# Side-chain changes in a minibinder against secondary thiamine-phosphate synthase enzyme

A tryptophan in a loop is the most distinctive residue of this site on the secondary thiamine-phosphate synthase enzyme from Candidatus Gottesmanbacteria. The site also includes one face of a helix and an acidic loop, and the binder is a helical protein of 63 residues. Every structure and binding outcome described here is computed rather than measured.

Target sequence: MQILEIPTKGYSDIVEITTAVADIVSKSKIKNGLCHLFVIGSTASLTTCENDANIFDDIREVLEKIIPYKNNWRHHKTWNDDNGAAHIRASLLGPDLTIPISNGQLILGTWQSIILIDCDTSSRNRKIAVTIIPEMK

Starting binder: GLEERERNAEEKYDRTVKEAMEVVALIAKDPENSAGLIGNLERLLEKIAALAERIEELRRARQ

Initially, binder residues 35–40 lie against the target helix spanning T19 to S26 and the nearby G104, while binder residues 43–51 follow the loop carrying the tryptophan, W111. Binder K12 reaches the acidic loop. Each mutant is made from, and compared with, the best design so far, called the parent.

## The binder helices and their target neighbours

With E42→L, predicted affinity is essentially unchanged, and the parent is kept. The glutamate, on binder helix 2, only grazes target Q105, and leucine finds no lasting partner. Elsewhere, binder N33 gains hydrogen bonds to target S26 and K29, while binder A35 and G36 lose their contacts with target G104, and binder L37 its backbone bond to S26. These shifts may offset one another.

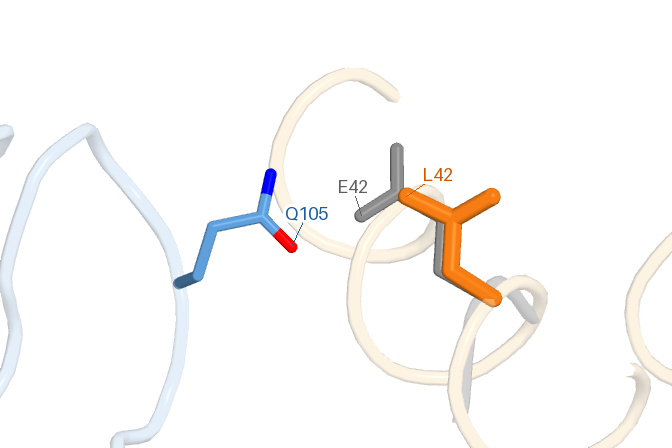
E42→L beside target Q105, with the old side chain in gray, the new one in orange and the target in blue. These views use one predicted model apiece and draw its polar contacts as dashes; the discussion ignores those that don't recur across predictions.

L37→T gives a poorer predicted binder. This helix 2 leucine rests against target A22 and D23, and its backbone hydrogen-bonds to S26. The mutant cannot be placed reliably, but the shorter, more polar threonine probably covers this helical surface less well.

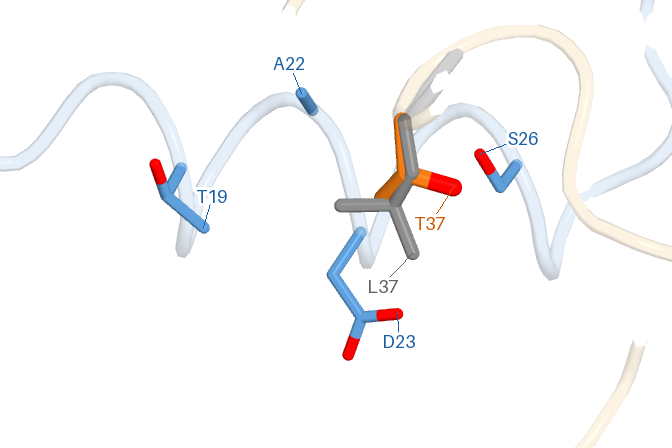
L37→T with target T19, A22, D23 and S26.

V23→L comes out behind in the prediction. Valine on binder helix 1 sits against target T19, whereas the mutant has no dependable bound arrangement. Both side chains are hydrophobic, so the difference probably lies in length or branching.

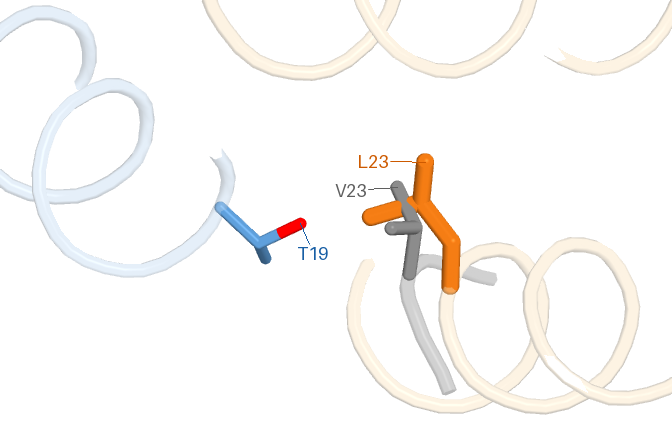
V23→L next to target T19.

The modelled interaction gets weaker with R43→M. From helix 2, arginine lies against target L108 and hydrogen-bonds to the backbone of G109, T110 and Q112. Methionine keeps a long, flexible chain but cannot donate such bonds, which may explain why the mutant's placement is uncertain.

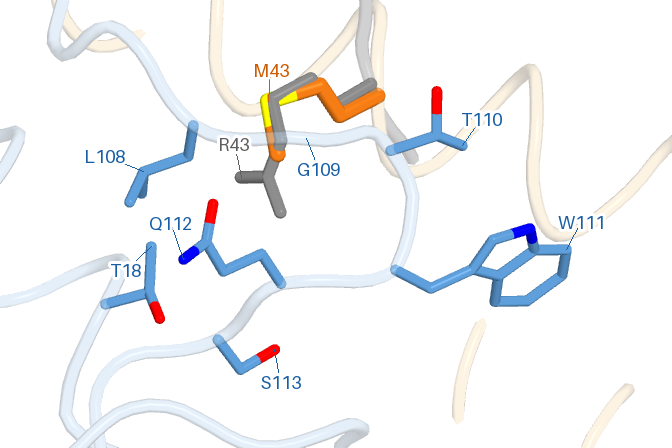
R43→M with target T18 and residues L108 to S113.

Predicted affinity falls sharply with N8→L. The asparagine, on helix 1, makes only glancing contact with target N54, and the mutant has no well-defined binding mode. So marginal a contact does not explain so large a loss.

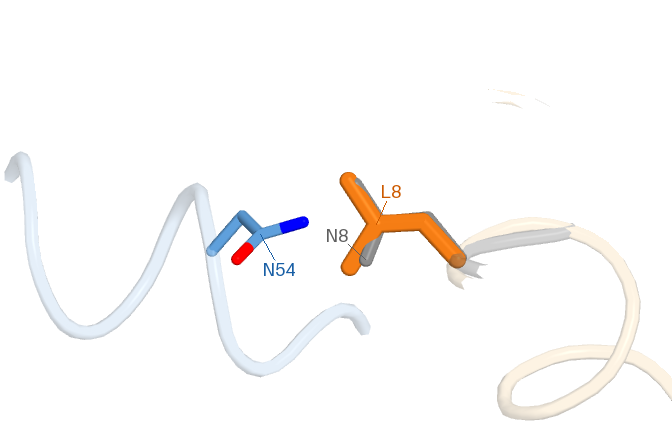
N8→L laid onto the parent's pose, near target N54.

G36→D is far inferior by the score. This helix 2 glycine lies close to the target, its backbone hydrogen-bonding to S26 and to the backbone of G104. No trustworthy complex emerges for the mutant. Aspartate plausibly brings too much bulk and charge into a narrow space where a carboxylate would be poorly hydrated.

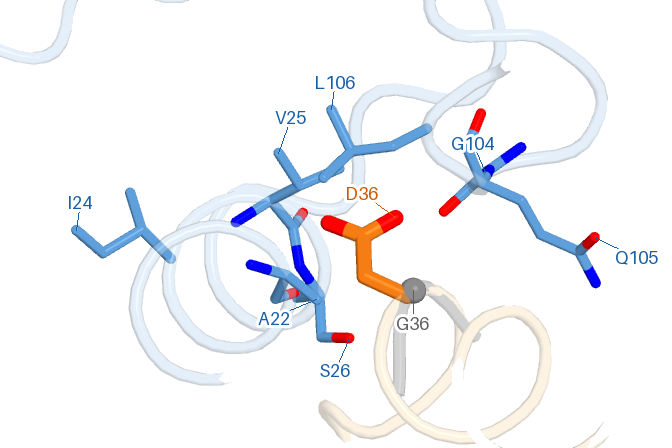
G36→D laid onto the parent's pose, among target A22, V25, S26 and G104.

## The tryptophan loop and the helix face

With K47→R, the modelled interaction gets much stronger, and this mutant becomes the parent. Lysine on helix 2 lies against target T110 and W111. Arginine preserves that packing and adds hydrogen bonds to the T110 backbone and to S113, so its broad, flat guanidinium group is the likely source of the gain. Meanwhile, binder R43 gives up its own bond to the T110 backbone, and binder K12 gains packing against target D52.

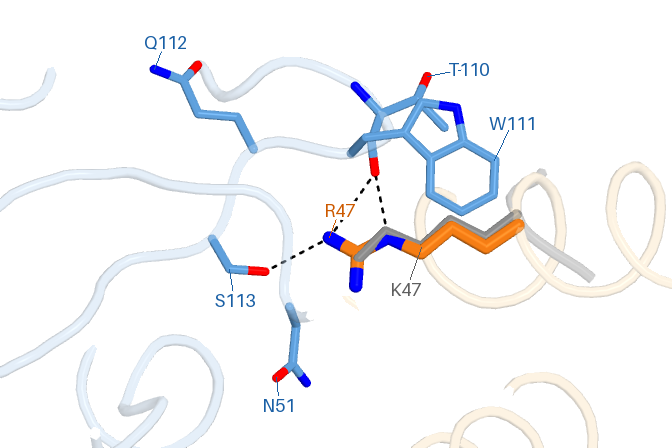
K47→R with target N51, T110, W111, Q112 and S113.

R47→M is a poorer predicted binder than the new parent. Methionine still touches target T110 and W111, but the hydrogen bonds from this position disappear, and binder R43 regains its bond to T110. Packing alone appears unable to match arginine here.

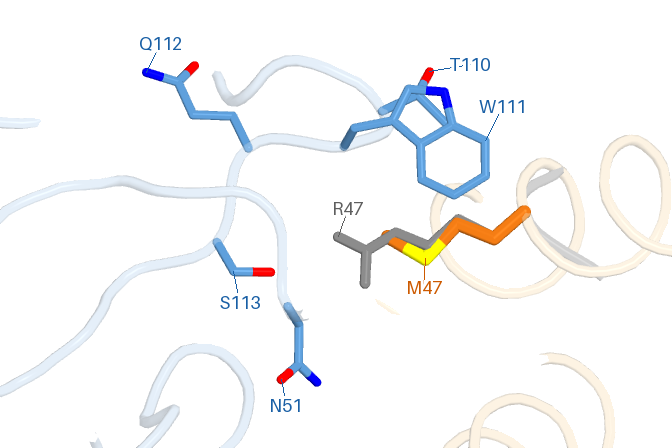
R47→M beside target T110, W111 and S113.

A50→I comes out about level in the prediction, so alanine stays. Either residue at this helix 2 position contacts target W111, and in the mutant binder E46 also leans on target T110. The added hydrophobic bulk brings no evident benefit.

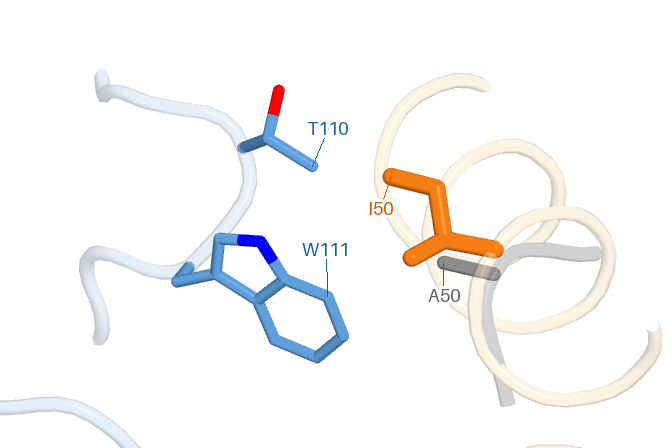
A50→I with target T110 and W111.

Predicted affinity falls steeply with L37→H. Leucine's fit against target A22 and D23 gives way to a complex whose geometry is uncertain. Like threonine, histidine is more polar than leucine and differently shaped, and either property could disfavor it on this surface.

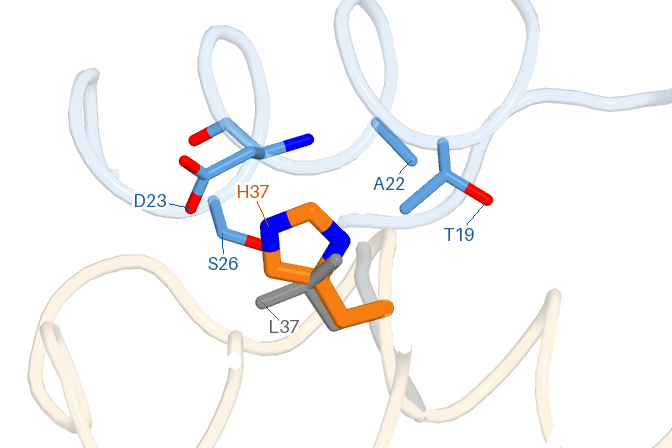
L37→H laid onto the parent's pose, with target T19, A22, D23 and S26.

R47→Y comes out far behind in the prediction. Tyrosine keeps contact with target W111 and both touches and hydrogen-bonds to E50, but leaves T110 and S113. Binder N40 gains packing against target A22, and binder R43 recovers its bond to the T110 backbone. These additions apparently fail to replace the loop hydrogen bonds that, among the residues tried at position 47, only arginine makes.

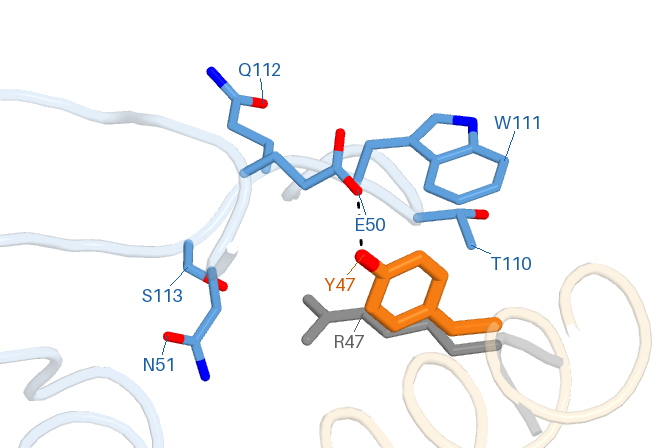
R47→Y with target E50, T110, W111 and S113.

## Around the target helix and the acidic loop

Predicted affinity rises with G36→A, and the change joins R47 in the parent. Alanine retains the backbone hydrogen bonds to target S26 and G104 and adds packing against A22, V25 and S26. Taken with the aspartate mutant, this suggests a small recess that accepts a methyl group but is ill suited to a larger, charged one.

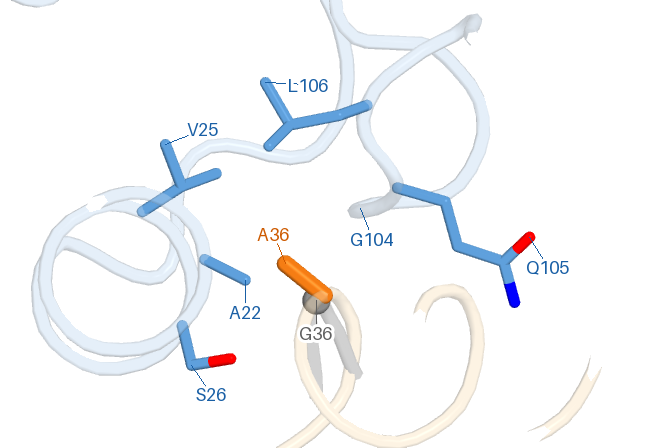
G36→A among target A22, V25, S26 and G104.

L26→K is a much poorer predicted binder. The leucine, on helix 1, only brushes target T19, and the lysine mutant has no reliable position on the target. That contact accounts for little, although leucine may help hold the binder's helices together in a way that a charged residue cannot.

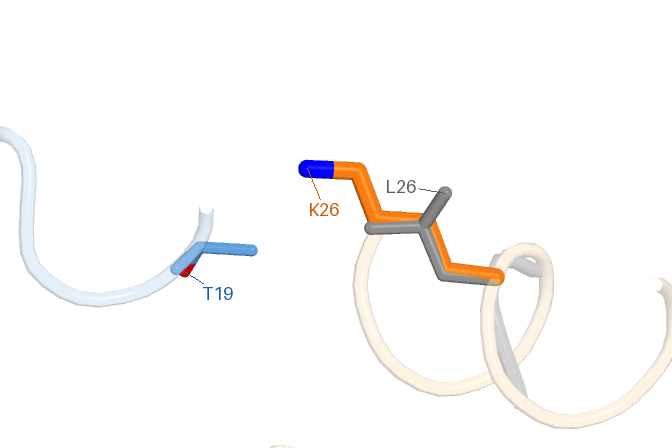
L26→K laid onto the parent's pose, near target T19.

The modelled interaction gets much weaker with I38→R. This helix 2 isoleucine has no consistent target partner, and the mutant's binding mode is unresolved, so the contacts offer no explanation. Disruption of the binder's own hydrophobic packing is one possibility.

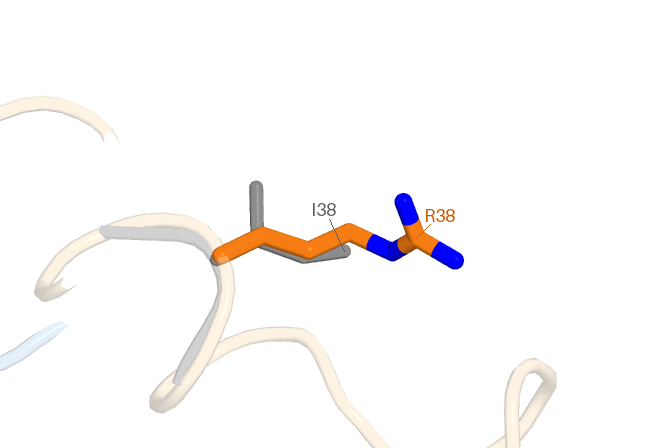
I38→R laid onto the parent's pose, with no target residue near enough to be drawn.

By the score, L37→Y is markedly inferior. In this parent, leucine lies against target A22, D23 and S26. Tyrosine keeps A22, D23 and the backbone bond to S26, reaches T19 and adds a hydrogen bond to D23. However, it loses the packing against S26, and binder V23 loses contact with target T19. The large ring may intrude on its neighbour, consistent with a space best filled by leucine.

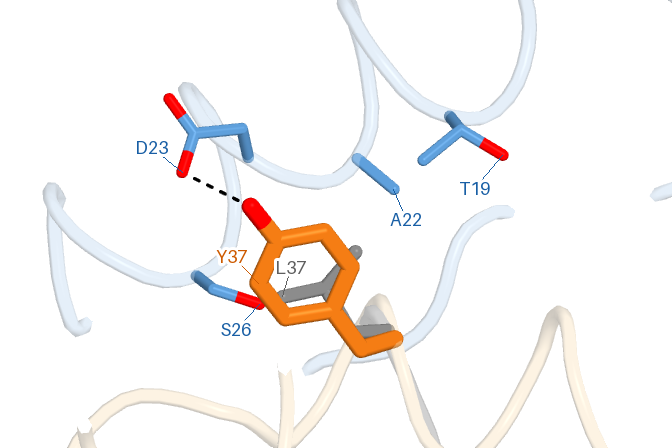
L37→Y with target T19, A22, D23 and S26.

K12→A brings a large fall in predicted affinity. From helix 1, lysine forms salt bridges with target E50 and D52 and rests against D52. Alanine has neither the charge nor the reach to do this, and the mutant cannot be positioned with confidence, suggesting that lysine anchors this end of the interface.

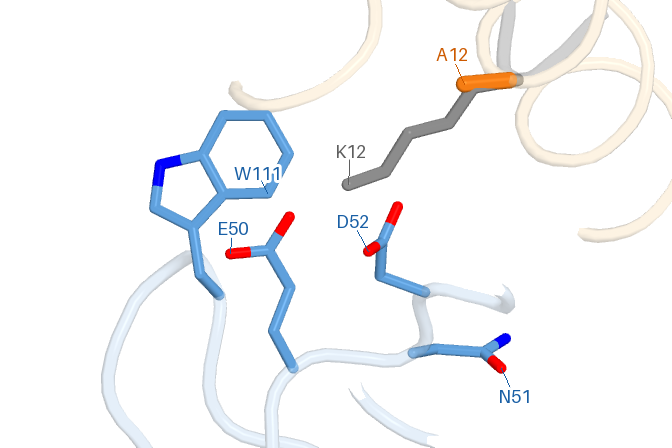
K12→A laid onto the parent's pose, with target E50, N51, D52 and W111.

## The interface as a whole

The best design carries K47→R and G36→A. It is a far better predicted binder than the starting design, and its interface is modelled with confidence.

Final binder: GLEERERNAEEKYDRTVKEAMEVVALIAKDPENSAALIGNLERLLERIAALAERIEELRRARQ

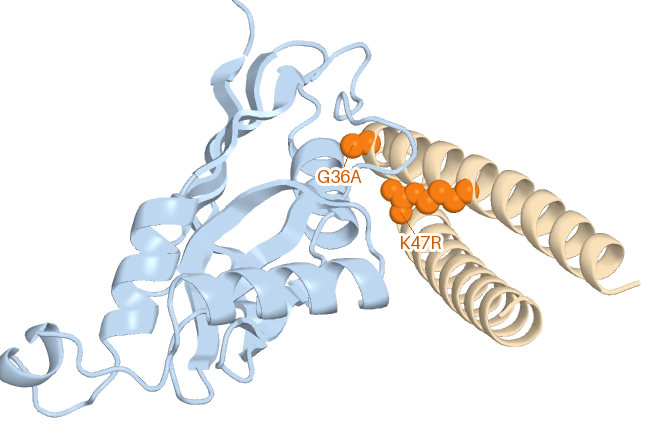
The final complex, with the target in pale blue, the binder in pale orange and the side chains from G36→A and K47→R as orange spheres.

At the target's W111 loop, the predictions favor arginine at binder positions 43 and 47, where it combines packing with hydrogen bonds to the target backbone. In the final model, R47 bonds to target T110 and S113 while lying against W111, and R43 bonds to the backbone of target L106 while resting on L108 and T110. Alanine suffices at binder position 50. Opposite target E50 and D52, the predictions favor a long, positively charged side chain, as in binder K12.

Along the target helix, they favor nonpolar side chains of closely matched size: alanine at binder position 36, leucine at 37 and valine at 23. They disfavor aspartate at 36, threonine or the aromatic histidine and tyrosine at 37, leucine at 23, methionine in place of either arginine, and tyrosine at 47. They also favor retaining binder N8, L26 and I38, where the replacements tried are costly even though these residues make little or no contact with the target.